The target is a TciA/TerB-like protein from Escherichia coli: MDTNFKIGRRAALREIEDVKHDTREAEDVLDVAVAIAEADGEIEPEERKVLEEIAGVLGLRLENHL

The starting design is a 94-residue minibinder: SSEDEEIKALVDKVKKKIKRLKRKSSFAALAFFLFDLADVLIEEAEHGHHGHHGHHGRRRRKLAIIKETAEVLAEKVDDDAVKELIKAVKEKLA

Backbone model:
């Protein structure tokens, strides 16, 4: 489980560099993530860390999507 | 109930946004996010099913939306590695 997850993560990180070039798509991805995290109106600190991580990988600023 | 209608509206909004996504890397990024967020939510409430009876519906709403989103992604994704990650998300939520 963890090994397959880590292998997929490395491959996906290389693919995500490609998404950073496509700003519109990257923003759509982050918008989906924020919508899910805010579903109950609150984002707990650890949930925010997950959002910050994906925003950073996408080359975006989380505060612009809140 | 109005709570169910809010969940449905958000799920519909998420589905529309996902339909605009075209890149495998977008689906992979979302799959990682869903896995990590589900993992955090489960650990925050790791005693929710085994601990205090006072656990409430906030986690339920987020987990339900994650489950629906994973199902939508599974329909769009052909890559075996990303499919396995989506399956892992669903298993966390079972």
């Amino acid at each position: 489980m963890d090994t397959n997850f880590k292998i997929g993560r490395r491959a996906a990180l290389r693919e995500i560099e490609d998404v950073k070039h496509d700003t519109r798509e990257a923003e759509d991805v982050l918008d989906v993530a924020v919508a899910i995290a805010e579903a109950d109106g609150e984002i707990e600190p650890e949930e925010r860390k997950v959002l910050e991580e994906i925003a950073g990988v996408l080359g975006l600023r989380l505060e612009n999507h809140l | 109930s109005s709570e169910d209608e809010e969940i449905k509206a958000l799920v519909d909004k998420v589905k529309k946004k996902i339909k605009r996504l075209k890149r495998k890397s977008s689906f992979a990024a979302l799959a990682f996010f869903l896995f990590d967020l589900a993992d955090v939510l489960i650990e925050e409430a790791e005693h929710g099913h085994h601990g205090h009876h006072g656990h409430h519906g906030r986690r339920r709403r987020k987990l339900a939306i994650i489950k629906e989103t994973a199902e939508v992604l599974a329909e769009k994704v052909d890559d075996d590695a990303v499919k396995e990650l989506i399956k892992a998300v669903k298993e966390k939520l079972a």

The site is mostly helical, with a hydrophobic patch around target Val32, Ala33, Ile36, Val50, Leu51 and Ile54. The binder lays helix 2 across it, with Phe33 in the middle. Acidic residues flank the patch: target Asp22, Glu25 and Asp28 meet the end of binder helix 1 and the following loop, while target Asp40, Glu42 and Glu47 meet helix 3. All structures and binding outcomes here are computed predictions, not measurements.

Each variant is compared with its parent, the best design so far, and mutations carry forward only when the variant becomes the new parent.

## Variant 1: Ile65

The first mutation is leucine in place of Ile65, and the result is predicted to bind about as tightly as the parent. Both isomers rest against target Ile36 from helix 3, so the branching seems to matter little.

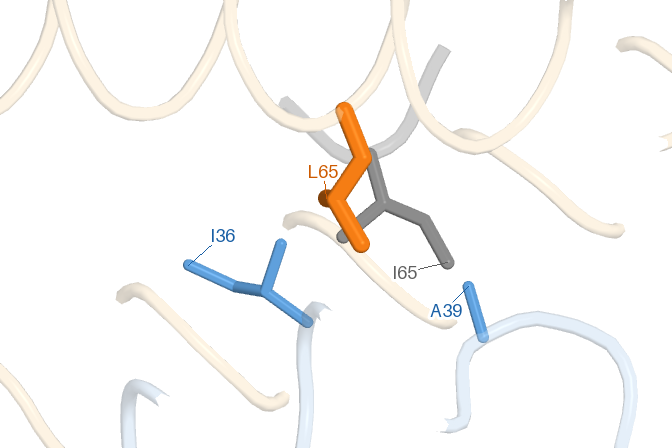
Leucine (orange) in place of Ile65 (gray), with target Ile36 and Ala39 (blue). In every panel, a dashed line is a polar contact in that particular model; some don't hold up in repeat predictions, and the text doesn't count them.

## Variant 2: Ser26 and Leu30

The form with arginine in place of Ser26 and tryptophan in place of Leu30 is predicted to perform far worse than the parent. In the parent's helix 2, Ser26 hydrogen-bonds to target Glu25, and Leu30 touches target Val29 and Val32. The variant cannot be placed reliably, so crowding by the larger side chains is only a guess.

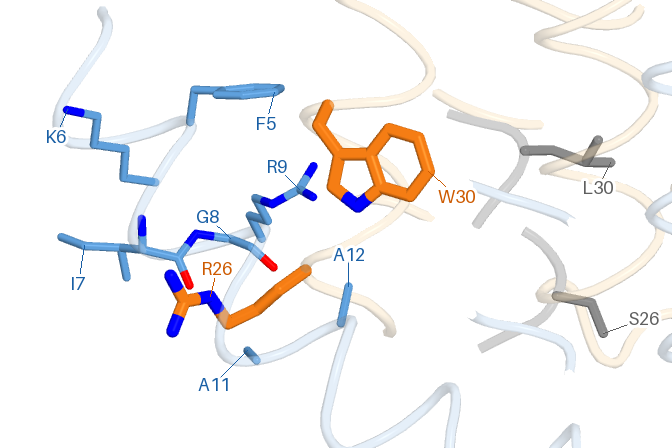
Arginine in place of Ser26 and tryptophan in place of Leu30, overlaid on the parent's pose, with target Phe5, Arg9 and Ala12.

## Variant 3: Lys17 and Leu30

Arginine in place of Lys17 and lysine in place of Leu30 together weaken predicted binding greatly. Both original residues contact target Val32, and no dependable pose emerges for the variant. Putting a charge against the target's valines at position 30 is a plausible cause, though neither mutation is isolated.

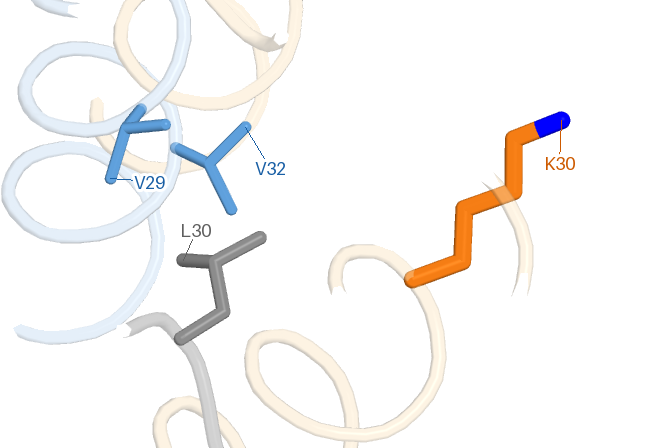
Lysine in place of Leu30, overlaid on the parent's pose, with target Val29 and Val32.

## Variant 4: Arg23

With tyrosine in place of Arg23, the target is predicted to be engaged about as well as by the parent. This loop residue trades salt bridges with target Asp18 and Asp22 for a hydrogen bond to Asp22, and keeps its backbone bond to target Glu25. Its charge appears dispensable.

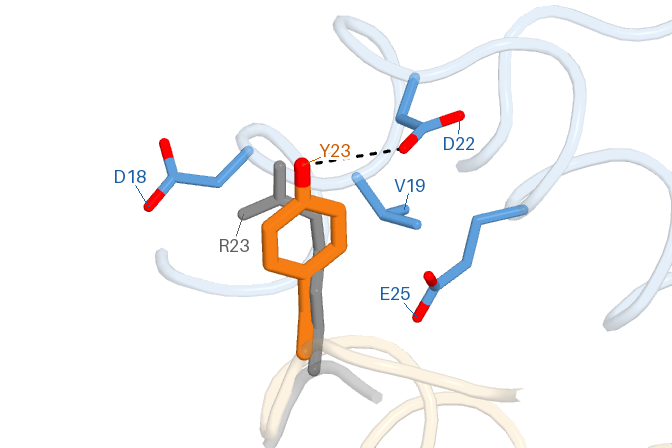
Tyrosine in place of Arg23, with target Asp18, Asp22 and Glu25.

## Variant 5: Arg58

Next is asparagine in place of Arg58, giving a binder expected to be about as tight as the parent. Either side chain lies against target Asp40 from helix 3, suggesting that this contact needs no positive charge.

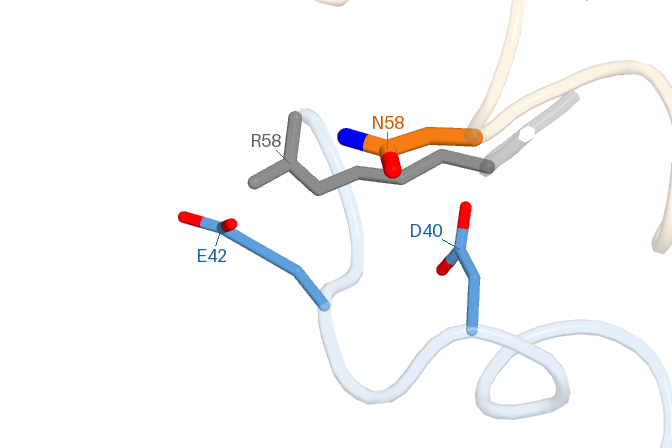
Asparagine in place of Arg58, with target Asp40 and Glu42.

## Variant 6: Phe33 and Glu44

The binder with arginine in place of Phe33 and tyrosine in place of Glu44 performs far worse than the parent in the prediction. Phe33 nestles among target Ala33, Ile36, Val50, Leu51 and Ile54, whereas arginine retains only Ile54. Farther along helix 2, Tyr44 meets target Glu46. A charge in the hydrophobic pocket is the likelier culprit, but the tyrosine may contribute.

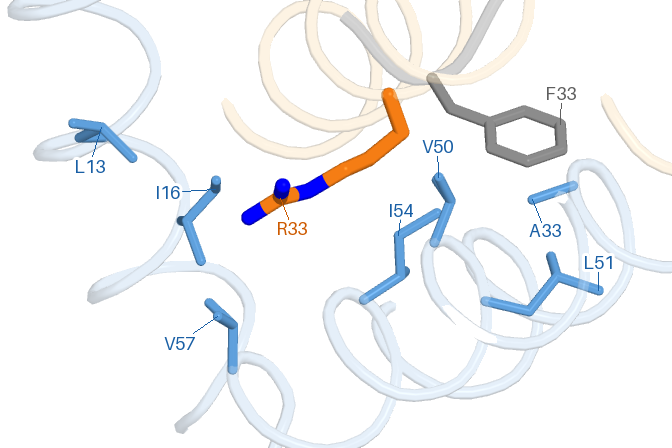
Arginine in place of Phe33, with target Ala33, Val50, Leu51 and Ile54.

## Variant 7: Ala28 and Val40

Phenylalanine in place of Ala28 and lysine in place of Val40 leave predicted binding about where it is. On helix 2, Phe28 keeps target Ala12 and adds Glu15. Position 40 shifts from target Glu46 and Glu47 to Val50, so the lysine forms no salt bridge despite the nearby acids.

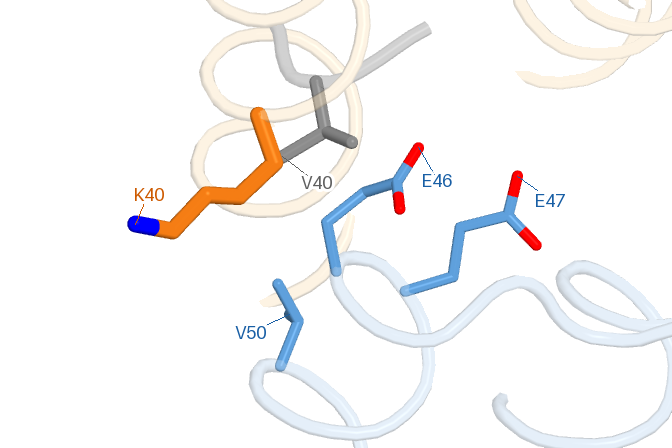
Lysine in place of Val40, with target Glu46, Glu47 and Val50.

## Variant 8: Phe32

With glutamine in place of Phe32, the target is predicted to be engaged better than by the parent. The phenyl ring on helix 2 simply leans on target Arg9. Glutamine keeps that contact, adds a hydrogen bond to it and reaches target Leu13. A flexible amide may suit this partly polar edge better than a ring. Binder Ser25 also gains a hydrogen bond to the backbone of target Val19. This variant becomes the parent.

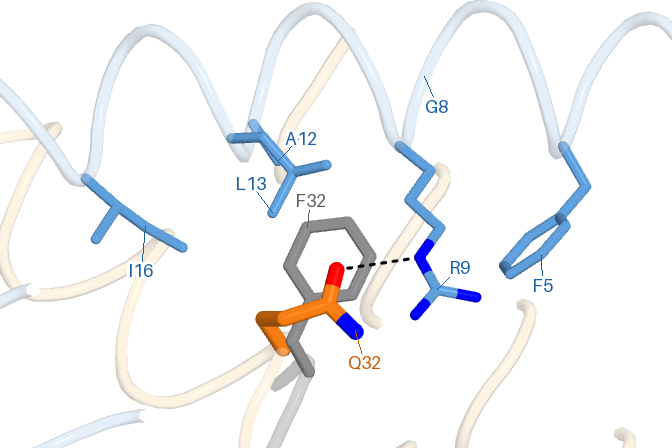
Glutamine in place of Phe32, with target Arg9, Leu13 and Ile16.

## Variant 9: Val14 and Lys17

Here the mutations are asparagine in place of Val14 and arginine in place of Lys17, and the result is a tighter predicted binder than the parent. Both helix 1 positions keep their partners: target Val32 for position 14, and target Asp31 and Val32 for position 17. The contacts do not explain the gain, and neither mutation can be credited alone. Both join Gln32 in the new parent.

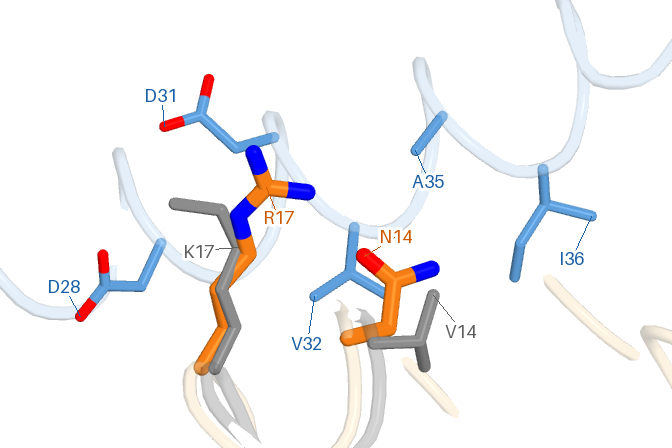
Asparagine in place of Val14 and arginine in place of Lys17, with target Asp31, Val32 and Ile36.

## Variant 10: Leu41 and Arg58

The form with tyrosine in place of Leu41 and lysine in place of Arg58 is computed to perform worse than the parent. On helix 2, Tyr41 adds a hydrogen bond to the existing contact with target Glu47, while Lys58 loses the salt bridge to target Glu42. Meanwhile, binder Phe33 loses target Ala33, Val50 and Leu51, which may matter more.

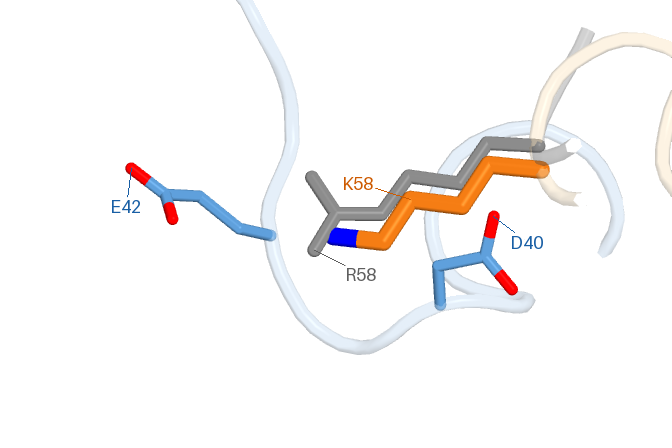
Lysine in place of Arg58, with target Asp40 and Glu42.

## Variant 11: Asp39 and Val40

Glutamate in place of Asp39 and isoleucine in place of Val40 weaken predicted binding. On helix 2, Glu39 reaches target Phe5 where aspartate has no steady partner, and Ile40 keeps valine's contacts with target Glu46, Glu47 and Val50. Binder Leu41 loses target Glu47, so the added bulk may disturb neighboring packing.

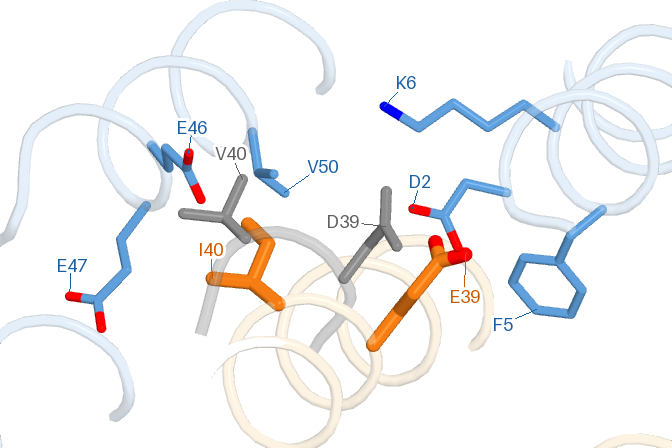
Glutamate in place of Asp39 and isoleucine in place of Val40, with target Phe5, Glu46, Glu47 and Val50.

## Variant 12: Phe33

With alanine in place of Phe33, the modelled binder engages the target less well than the parent does. Of the pocket residues around the ring, the methyl group reaches only target Ile54. As a single mutation, this is the cleanest evidence that filling the pocket matters.

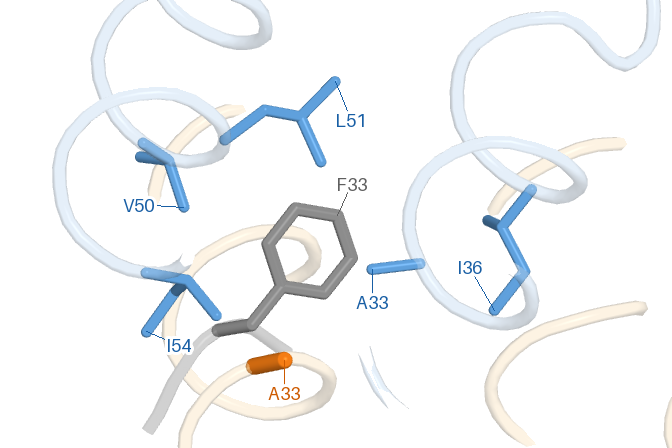
Alanine in place of Phe33, with target Ala33, Ile36, Val50, Leu51 and Ile54.

## Variant 13: Arg23 and Phe33

Tyrosine in place of Arg23 is evaluated with isoleucine in place of Phe33, and the result is predicted to bind far more loosely than the parent. Ile33 keeps target Ala33 and Ile54 but misses Ile36, Val50 and Leu51. Tyr23 loses the salt bridge to target Asp22 and the backbone bond to Glu25. Tyrosine alone is neutral on an earlier parent, which suggests that isoleucine, though hydrophobic, fits the pocket poorly.

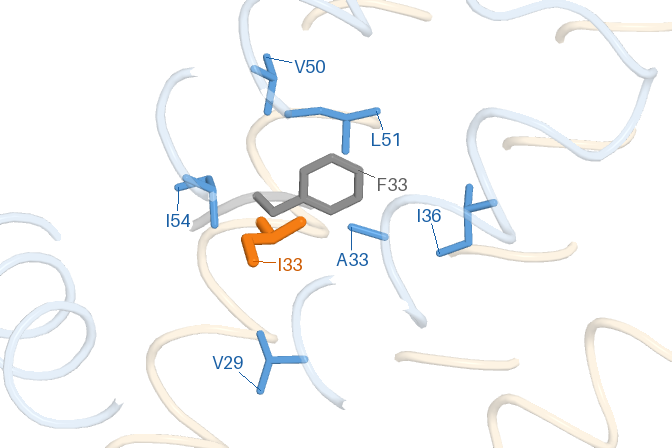
Isoleucine in place of Phe33, with target Ala33, Ile36, Val50, Leu51 and Ile54.

## Variant 14: Ala29 and Arg58

The form with threonine in place of Ala29 and tyrosine in place of Arg58 is predicted to perform on a par with the parent. Position 29 on helix 2 exchanges target Ile16 for Val29, Ile54 and Leu58. Tyr58 stays against target Asp40 without the salt bridge to Glu42. The effects may cancel, or both may be small.

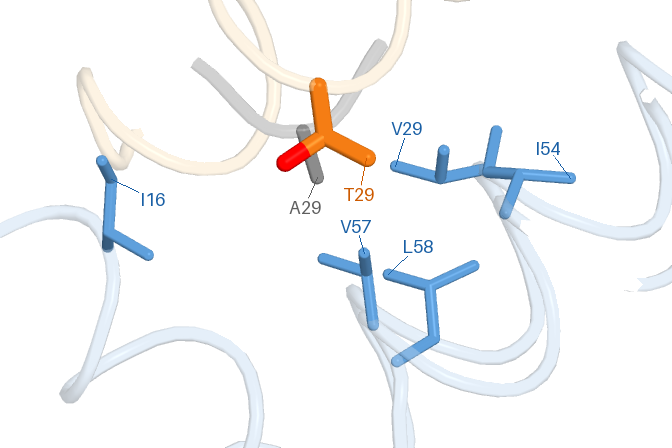
Threonine in place of Ala29, with target Ile16, Val29, Ile54 and Leu58.

## Variant 15: Asn14 and Leu30

Valine in place of Asn14 and isoleucine in place of Leu30 weaken computed binding. The restored valine touches target Ile36 instead of Val32, and Ile30 adds target Val29 to its Val32 contact. Binder Arg20 loses its salt bridge to target Asp28, and Arg23 its backbone bond to target Glu25. Those losses may outweigh the added packing, and either mutation could be responsible.

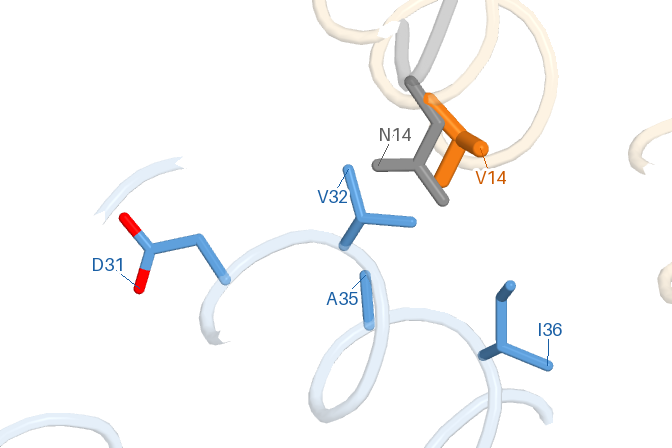
Valine in place of Asn14, with target Val32 and Ile36.

## Variant 16: Leu41

With only tyrosine in place of Leu41, the target is predicted to be engaged worse than by the parent. As in variant 10, tyrosine gains a hydrogen bond to target Glu47 while binder Phe33 loses target Ala33, Val50 and Leu51. Tyrosine alone therefore produces that shift, and the new bond apparently cannot repay the lost packing.

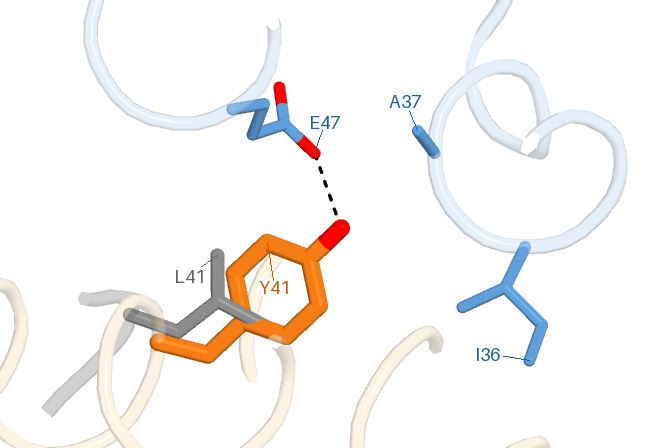
Tyrosine in place of Leu41, with target Ile36, Ala37 and Glu47.

## Variant 17: His55 and Lys62

This variant has tyrosine in place of His55 and arginine in place of Lys62, and is a looser predicted binder than the parent. On helix 3, Tyr55 gives up a glancing contact with target Glu44. Arg62 keeps lysine's salt bridges to target Asp40 and Glu47 and its bond to the Ala37 backbone, but loses the one to the Glu42 backbone. Binder Arg58 also loses its salt bridge to target Glu42. Lysine's compact tip may fit better, though position 55 could contribute.

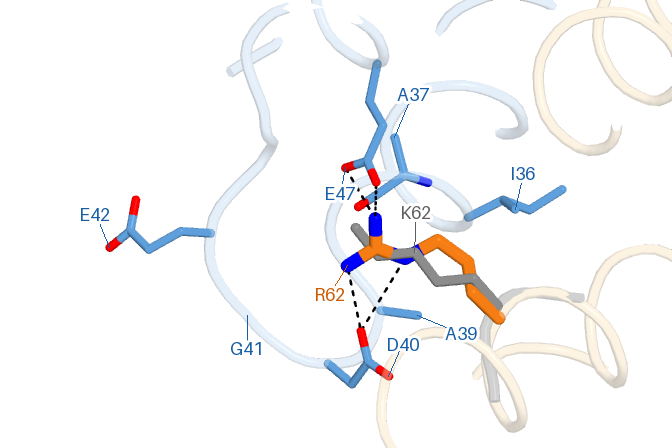
Arginine in place of Lys62, with target Ala37, Asp40, Glu42 and Glu47.

## Variant 18: Arg58

The form with only lysine in place of Arg58 is expected to bind on a par with the parent. Lysine preserves both the contact with target Asp40 and the salt bridge to Glu42, which further implicates Tyr41 in variant 10.

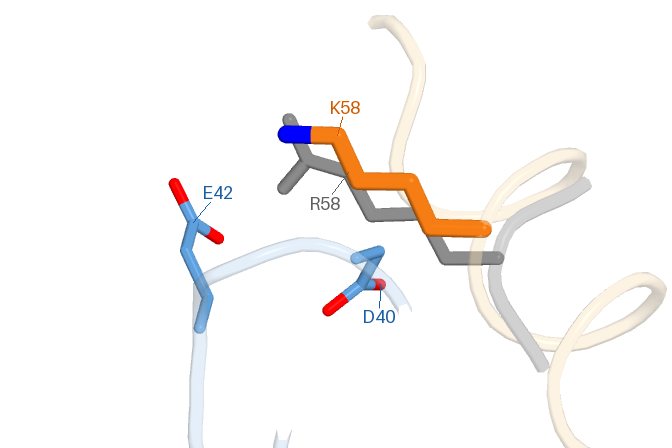
Lysine in place of Arg58, with target Asp40 and Glu42.

## Variant 19: Phe33 and Glu44

Lysine in place of Phe33 and tyrosine in place of Glu44 weaken predicted binding greatly. Lys33 keeps only target Ile54 from the original pocket and shifts toward target Val29 and Leu58. Tyr44 touches the target's own Glu44 and removes a negative charge near target Glu47. Any relief from that repulsion seems swamped by the loss of the ring.

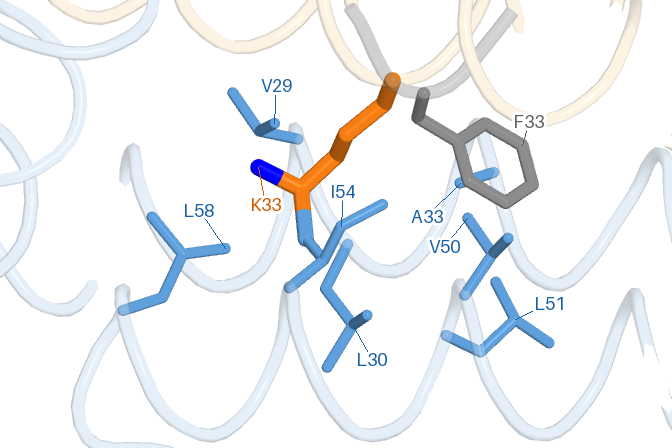
Lysine in place of Phe33, with target Val29, Val50, Ile54 and Leu58.

## What the target wants

The best design overall is variant 9, with glutamine in place of Phe32, asparagine in place of Val14 and arginine in place of Lys17: SSEDEEIKALVDKNKKRIKRLKRKSSFAALAQFLFDLADVLIEEAEHGHHGHHGHHGRRRRKLAIIKETAEVLAEKVDDDAVKELIKAVKEKLA

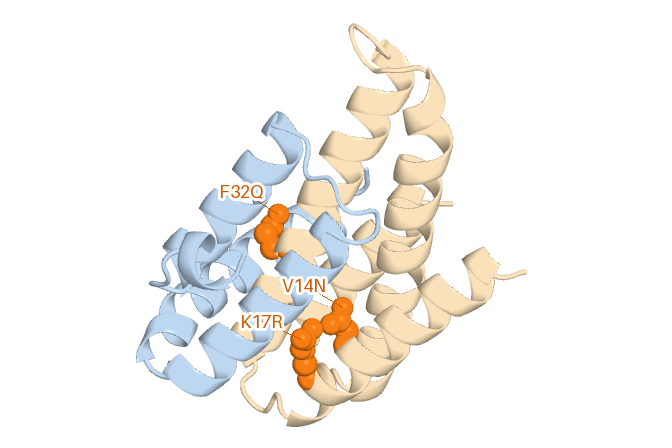
The final complex, with the target pale blue, the binder pale orange and the side chains that differ from the start as orange spheres.

Above all, the predictions favor phenylalanine at binder position 33, seated among target Ala33, Ile36, Val50, Leu51 and Ile54. Every variant with a small, branched or charged replacement fares worse. Next door they favor glutamine at 32, which in the final design lies against target Leu13 and Ile16 without its earlier bond to Arg9, so that bond may not be its whole value. On helix 1 they favor Asn14 and Arg17 as a pair over target Val32.

At the acidic flanks, the favored design keeps binder Arg20 paired with target Asp28, Ser26 and the loop backbone bonded to target Glu25, and Lys62 between target Asp40 and Glu47. Charge is not needed everywhere, since positions 23 and 58 each tolerate a neutral side chain.

The predictions argue against tyrosine at 41, which appears to unseat Phe33, and for caution at Leu30, although it changes only alongside other mutations. An extra hydrogen bond at the rim is unlikely to help if it costs packing in the central pocket.